# Reshaping a nanobody's interface with a DUF5655 protein

The target was a DUF5655 domain-containing protein from Actinomycetes.

Target sequence: MDARERLTASRTGAAVLRRVRSEVRKLGGAEERATTSQVAFRRRRGFAYLWVPGQYVASDVPVVISLALPTHVRSSRFKEVVQPSVGVWMHHLEVRKVGELDAEFREWLERAYQGAA

Starting nanobody, numbered sequentially along its chain: QVQLQESGGGLVQAGGSLRLSCAASGGTFSDYTMAWFRQAPGKAREFAAGISGGRGITDYEDSVKGRFTISRDNAKNTMYLQMNSLKPEDTAVYYCAATPAWLGGVLDNPLFMAYWGKGTQVTVSS

Folding the sequences together gives this model.
Amino acid sequence: MDARERLTASRTGAAVLRRVRSEVRKLGGAEERATTSQVAFRRRRGFAYLWVPGQYVASDVPVVISLALPTHVRSSRFKEVVQPSVGVWMHHLEVRKVGELDAEFREWLERAYQGAA
Amino acid sequence: QVQLQESGGGLVQAGGSLRLSCAASGGTFSDYTMAWFRQAPGKAREFAAGISGGRGITDYEDSVKGRFTISRDNAKNTMYLQMNSLKPEDTAVYYCAATPAWLGGVLDNPLFMAYWGKGTQVTVSS
């Protein structure tokens, strides 16, 4: 079972994936890849990753969206922000319903998209 | 702030074995997912093996499955990689990495790792 199958096993996961696909298309499109662990949206590099946390830890969160941004965006909405390398900040957003993908999220996604050009 | 230190690298003949250790300090070790990544000369850093915090779920890159075994000893704050049946293509610098356990759902993406060790060289001669 790859990550796309795991993600779409829930109604929320499927809805979030559809919404992110739609938003990425509006921004200009990107490659979508699924691995065992995640669905990645990529231009010259990956900028958004969707995954299900419950495989490894106790969690009822249906989907996490992780955004690669060039700076640390400070918001209480991010469960965790890590800096794996210079100039790359990974922002991890727990999403429990598709309505949480609001204008603020779309701004973050756009910034991640443009940073991956 | 977690600090990671690898040890146990070296030169070994093909078919041989090595055991790598990664000692962690700072933070609560059991709260972290741990992984080994490796980087051969001129190549990208690639996932080799991972072990989650919490449930202790393991995962392996296909090319090492059955030959490598990852484990952890939370009492000693140490993760291990037992490498058996080593091949010349296993030659690389091996990096220990750690991230909060809930991020362990993505063991194989280096962009999800919060902390990195400095690496230990493994060289497998034919």

All structures and outcomes below are a structural model's predictions, plausible but untested by experiment.

## CDR2 and the far end of CDR3

The first variant was R55P+F112L. In the binder's CDR2, Arg55 hydrogen-bonded to the backbone of target Gly54 and lay against target Tyr56. In CDR3, Phe112 sat among target Tyr49, Trp51, Ser66, Met90 and His92. The result was a large predicted loss, and the binder could no longer be placed reliably. Leucine probably filled this aromatic-rich site poorly, although proline may also have disturbed CDR2.

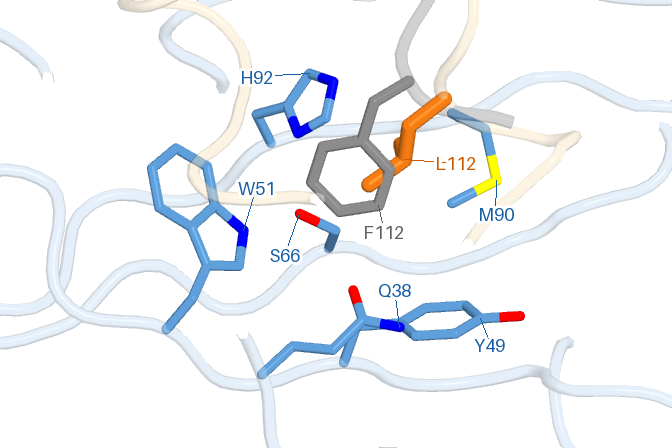
F112L beside target Tyr49, Trp51 and His92, with the old side chain gray, the new one orange and target residues blue. In every panel, a dashed line is a polar contact in that particular model; a bond that most other predictions lack is treated as absent in the text.

D59K+D108K reversed two charges. Binder Asp59 had no consistent partner, while Asp108 hydrogen-bonded to target Ser37. This variant scored above the start and became the best design so far. Yet Lys59 only grazed target Tyr56, Lys108 found no partner, and some packing against target Tyr56 and Gln38 disappeared. The contacts did not explain the gain.

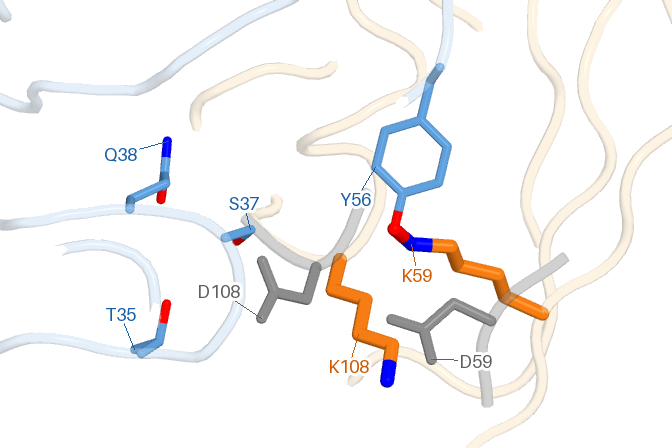
D59K+D108K with target Ser37, Gln38 and Tyr56.

Next came G105N+V106W. Binder Gly105 brushed target Ser37 and Tyr56, and Val106 rested on target Trp51. The variant was expected to be a much weaker binder. No dependable arrangement of the complex emerged. Enlarging two adjacent residues may have crowded the loop, but neither mutation was isolated.

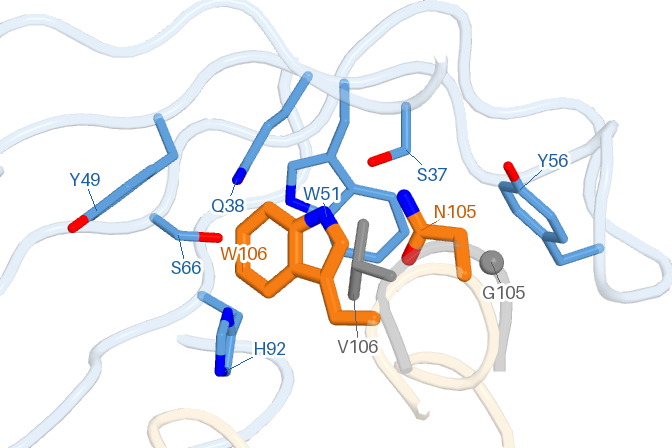
G105N+V106W near target Ser37, Trp51 and Tyr56.

In N109D+F112W, the original Asn109 hydrogen-bonded to target Gln38, which Phe112 by now also touched. A predicted loss followed. Asp109 preserved the hydrogen bond and Trp112 kept every partner but Gln38, while binder Leu111 came away from target Tyr49. The larger ring may have nudged its neighbor, or the added charge may have been unfavorable.

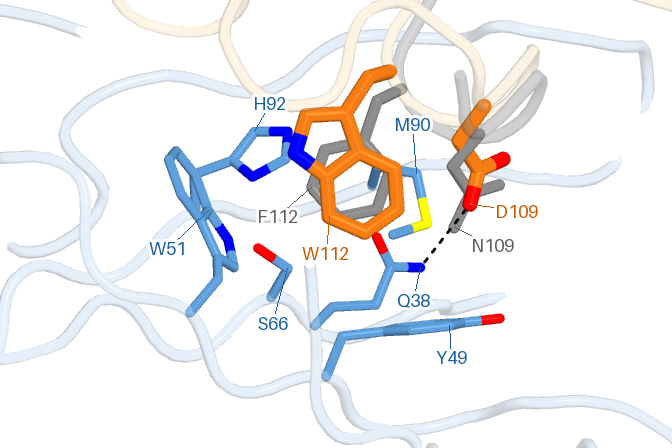
N109D+F112W among target Gln38, Tyr49, Trp51 and His92.

## CDR3 around target Glu80, Trp51 and Tyr56

P100S+L107M replaced binder Pro100, which lay against target Glu80, and Leu107, which had no regular contact. The pair brought a predicted gain and joined the two lysines in the best design so far. Ser100 hydrogen-bonded to Glu80, Met107 lightly touched target Tyr56, and binder Ser52 and Ile57 settled against that tyrosine. A hydroxyl can donate a hydrogen bond to a carboxylate, as proline cannot, though the packing around Tyr56 could have mattered just as much.

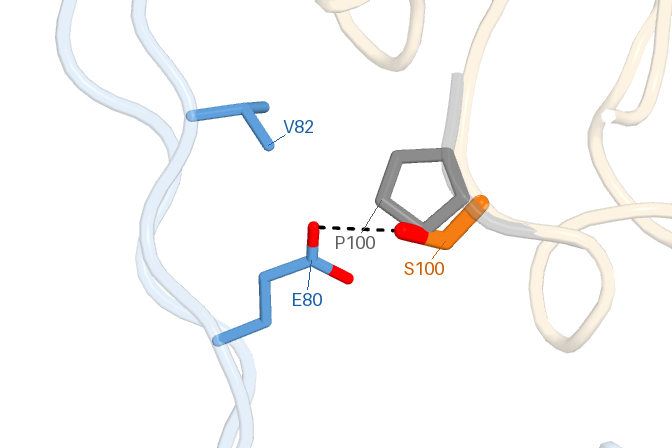
P100S beside target Glu80 and Val82.

Before K59R+V106W, binder Lys59 had come to lie against target Tyr56 and hydrogen-bond to it, while Val106 touched target Gln38 and Trp51. The variant scored about level with the best design so far and was not retained. Arg59 kept the hydrogen bond, and the binder shifted as Trp106 reached target Tyr49, Ser66, Met90 and His92. Binder Arg55 gained contacts too, but Leu103 left target Trp51 and His92, and Trp102 lost a hydrogen bond to target Glu80. New interactions apparently just offset old ones. Tryptophan could thus fit at position 106, at least in this background.

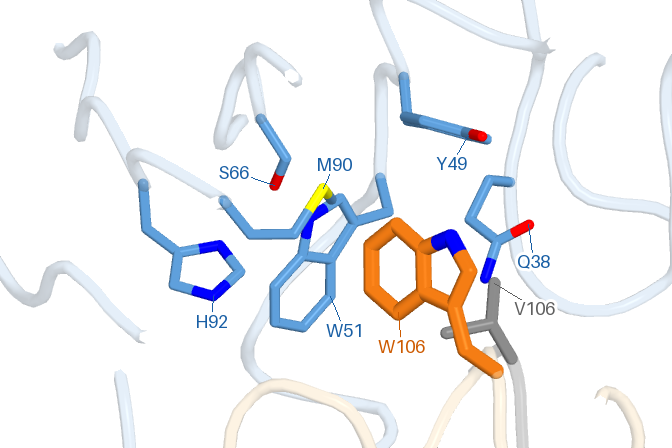
V106W near target Tyr49, Trp51 and Met90, with the old binder laid onto the new pose.

L103V+N109L altered the binder leucine lying on target Trp51 and His92 and the asparagine bonded to target Gln38. It scored far below the best design so far, and its position on the target was uncertain. Valine may have been too short to reach the rings, and a leucine side chain could not replace the hydrogen bond.

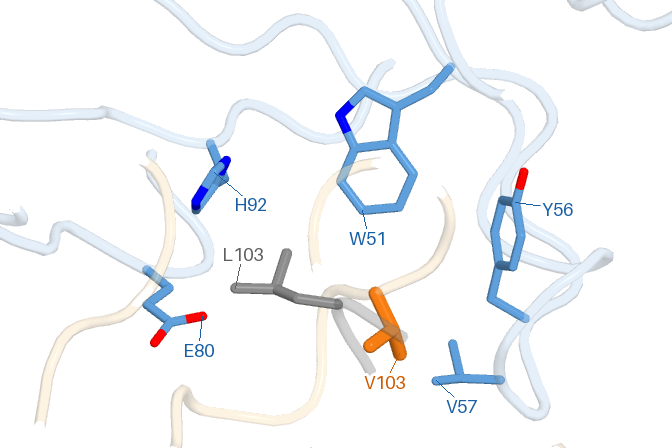
L103V with target Trp51, Tyr56 and His92.

G104K+N109V changed the same asparagine along with binder Gly104, which skimmed target Tyr56. The predicted loss was large. Lys104 lay against Tyr56 and Val109 against target Tyr49, but the bond to target Gln38 vanished. Tyr56 also lost its packing with binder Ser52 and Ile57 and its bond to Lys59, suggesting that the new lysine displaced CDR2.

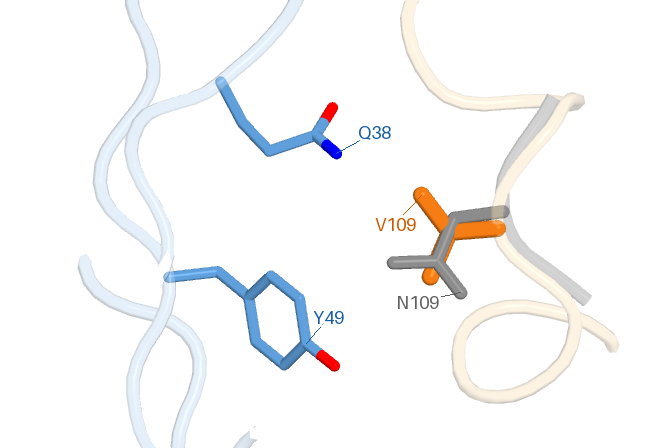
N109V beside target Gln38 and Tyr49.

## Around target Tyr49 and Met90

In G105S+L111F, binder Gly105 had only fleeting contact with target Ser37 and Tyr56, whereas Leu111 sat against target Tyr49 and Met90. The prediction was essentially unchanged, so the variant was set aside. Ser105 met target Gln55 and Tyr56, and Phe111 added target Pro84 and Val88 to leucine's partners. Touching more of the target was evidently not enough.

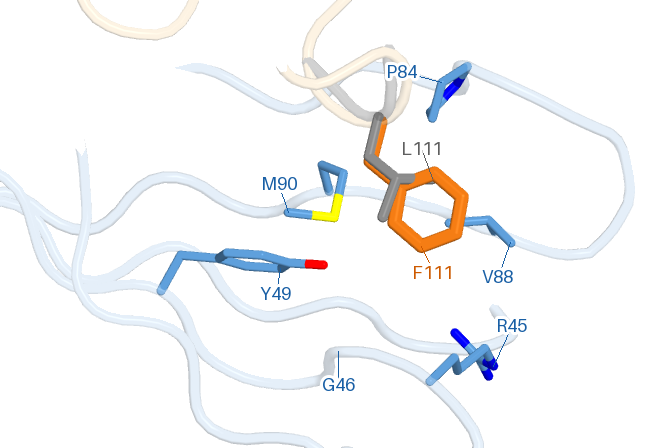
L111F among target Tyr49, Pro84, Val88 and Met90.

S100K+L111Y replaced that leucine again, together with the binder serine bonded to target Glu80. A much weaker binder was expected. Lys100 formed a salt bridge with Glu80, while Tyr111 touched target Pro84, Val88 and Met90 but not Tyr49. The salt bridge may not have repaid the cost of ordering and desolvating lysine, or tyrosine's hydroxyl may have suited the nonpolar patch poorly.

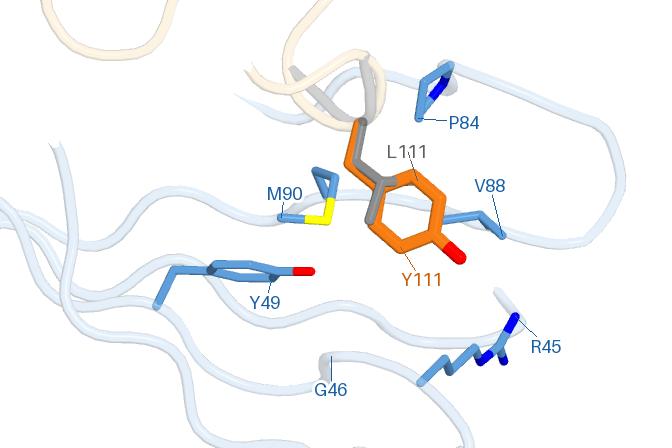
L111Y with target Tyr49, Pro84, Val88 and Met90.

L111F+F112T changed both binder residues covering target Tyr49 and Met90. It scored far below the best design so far. Phe111 missed Tyr49, and Thr112 merely grazed target Val82, Met90 and His92. Binder Lys59 and Trp116 lost hydrogen bonds, though Arg55 gained others. Since L111F had been tolerated alongside G105S, removing the ring at 112 was the likelier cause.

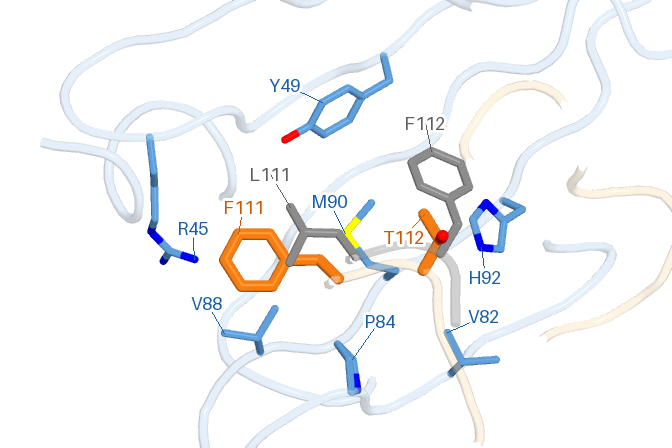
L111F+F112T near target Tyr49, Val82, Met90 and His92.

I57R+L111V exchanged binder Ile57, which rested on target Tyr56, and shortened the leucine on target Tyr49 and Met90. The outcome was a predicted loss. Both new residues kept those partners, and Arg57 added a hydrogen bond to the backbone of target Gln55. However, binder Asn109 and Phe112 both disengaged from target Gln38, perhaps because the loop sat differently around valine.

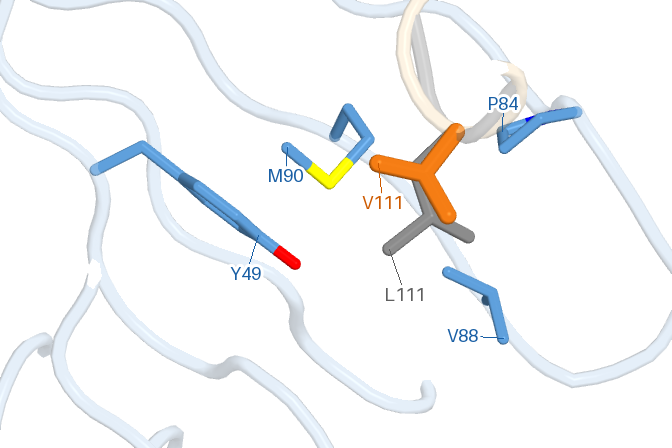
L111V, from I57R+L111V, beside target Tyr49 and Met90.

R55P+L111V paired the same shortening with a mutation of binder Arg55, by now only in glancing contact with target Gln55 and Tyr56. This variant also scored below the best design so far. Pro55 lay on Tyr56 and Val111 kept leucine's partners, but binder Ser52 left Tyr56 and Phe112 again left target Gln38. The repetition cast suspicion on valine without isolating it.

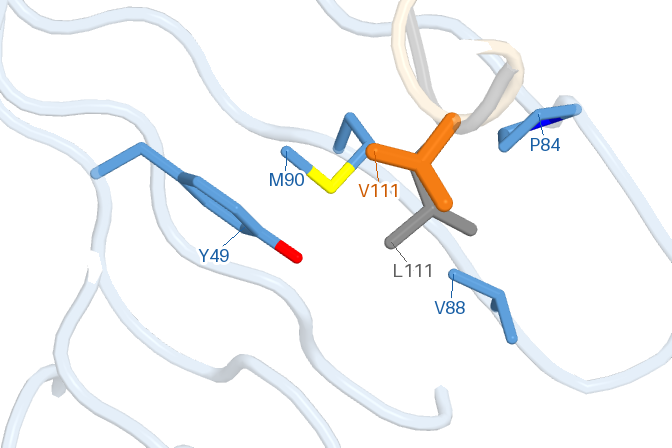
L111V, from R55P+L111V, with target Tyr49, Pro84, Val88 and Met90.

## CDR3 across the target's strands and loops

G105F+V106F put rings in place of binder Gly105, near target Ser37 and Tyr56, and Val106, against target Gln38 and Trp51. A large predicted loss resulted. The binder moved, with Phe105 on target Gln38, Tyr49 and Trp51 and Phe106 on Tyr49 and Met90. Despite new contacts elsewhere, binder Ser100 and Trp102 both lost their hydrogen bonds to target Glu80. The added bulk probably forced the loop out of its seat.

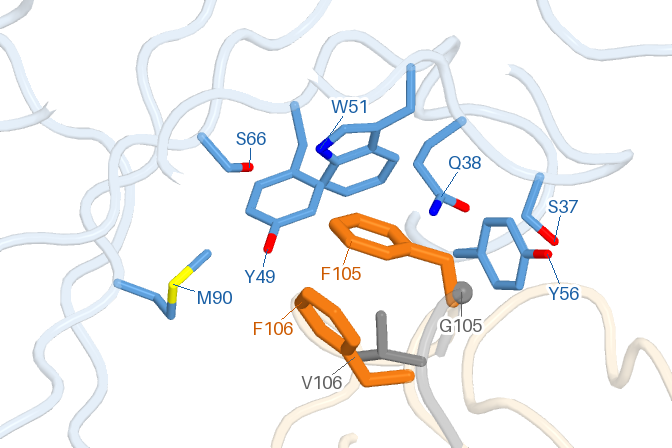
G105F+V106F near target Gln38, Tyr49, Trp51 and Met90, with the old binder laid onto the new pose.

In W102I+A114V, the outgoing Trp102 touched target Trp51, Val57, Val64, Lys79 and His92 and hydrogen-bonded to Glu80, while binder Ala114 met target Val82. The variant was expected to bind far more weakly. Val114 stayed on Val82, but Ile102 reached only Lys79 and Glu80, and contacts with target Gln38 and Tyr49 also thinned. New bonds from binder Arg55 did not compensate. Losing the indole, both a broad surface and a hydrogen-bond donor, was the likely cause.

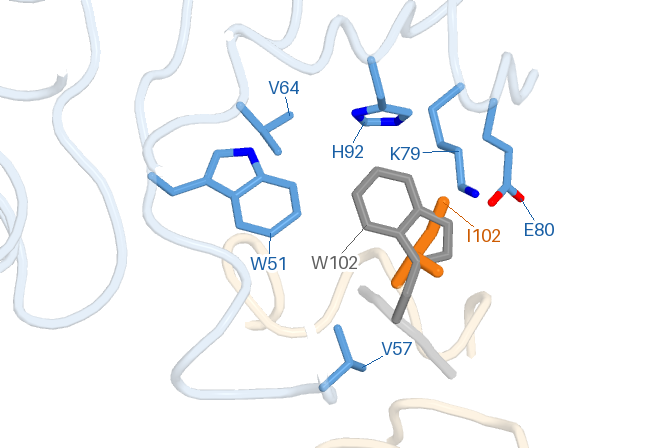
W102I among target Trp51, Val64, Lys79, Glu80 and His92.

L103S+A114M changed binder Leu103, on target Trp51 and His92, and Ala114, on target Val82. It scored far below the best design so far and gave no trustworthy binding geometry. Serine may have left the rings uncovered, and methionine may have needed more room than alanine's site offered.

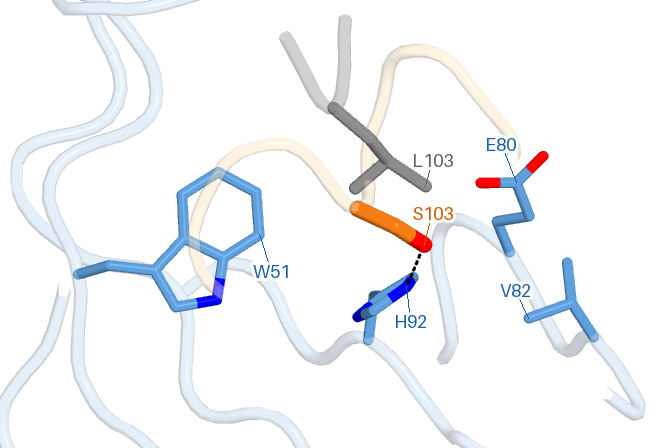
L103S beside target Trp51, Glu80, Val82 and His92.

A101I+L111I replaced binder Ala101, which brushed target Val57, and the leucine on target Tyr49 and Met90. A weaker binder was predicted. Ile101 still only brushed Val57, and Ile111 added target Val88. Binder Asn109 gained packing with target Gln38, but binder Ser52, Trp102 and Phe112 each shed contact. Like valine, isoleucine branches next to the backbone, which may have been awkward at 111.

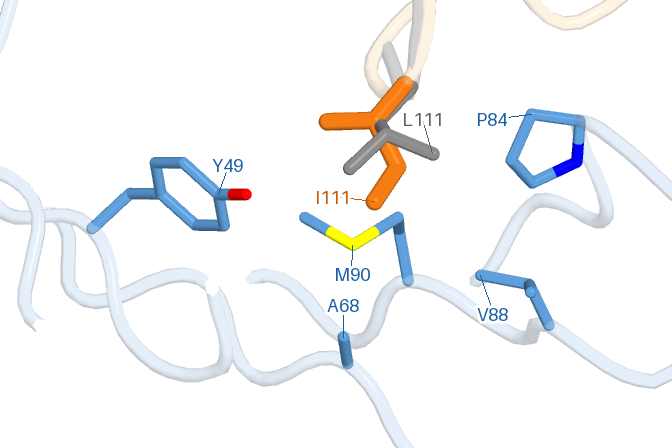
L111I with target Tyr49, Val88 and Met90.

G105S+K108D changed binder Gly105, lightly touching target Ser37 and Tyr56, and returned the unpartnered Lys108 to aspartate. The variant gave a predicted gain and was kept. Ser105 lay against target Gln55 and Tyr56 and hydrogen-bonded to Gln55, while Asp108 regained its bond to Ser37. Binder Val106, Met107 and Asn109 gained packing, although Lys59, Trp102 and Phe112 gave up some contact. G105S had brought no gain alongside L111F, so the benefit may have come from aspartate or from both polar groups anchoring the loop together.

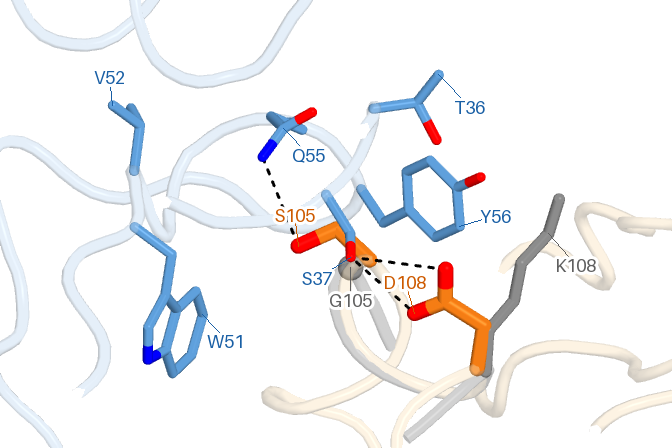
G105S+K108D near target Ser37, Gln55 and Tyr56.

## The interface as a whole

That last variant was the best overall. It differed from the start by D59K+P100S+G105S+L107M and was expected to be a much stronger binder, with a confidently modelled interface.

Final sequence: QVQLQESGGGLVQAGGSLRLSCAASGGTFSDYTMAWFRQAPGKAREFAAGISGGRGITKYEDSVKGRFTISRDNAKNTMYLQMNSLKPEDTAVYYCAATSAWLGSVMDNPLFMAYWGKGTQVTVSS

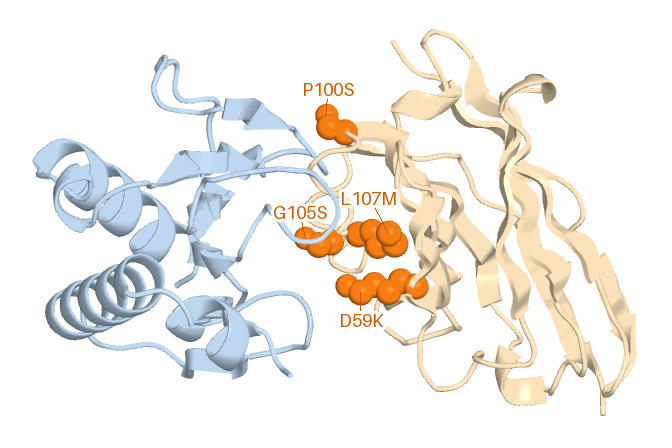
The final complex, with the target pale blue, the binder pale orange and the side chains that differ from the start as orange spheres.

The predictions favored a hydrophobic CDR3 core laid over the target's strands. Binder Trp102, Leu103 and Phe112 covered target Trp51 and His92, with a compact Val106 beside them. Leucine suited position 111, against target Tyr49 and Met90, where phenylalanine was tolerated in one pairing, and a small Ala114 sufficed against target Val82.

Around this core, the predictions favored short polar side chains: binder Ser100, Ser105, Asp108 and Asn109 bonded to target Glu80, Gln55, Ser37 and Gln38, respectively. Binder Ser52, Ile57 and Met107 gathered around target Tyr56, and framework Trp116 bonded to the backbone of target Pro84.

Because mutations came in pairs, preferences at single positions remained inferences. With that caution, the predictions argued against shrinking binder residues 102, 103 or 112, making 109 hydrophobic, placing valine or isoleucine at 111, and adding bulk at 104 or 105. Extra contacts seldom helped when they displaced existing ones.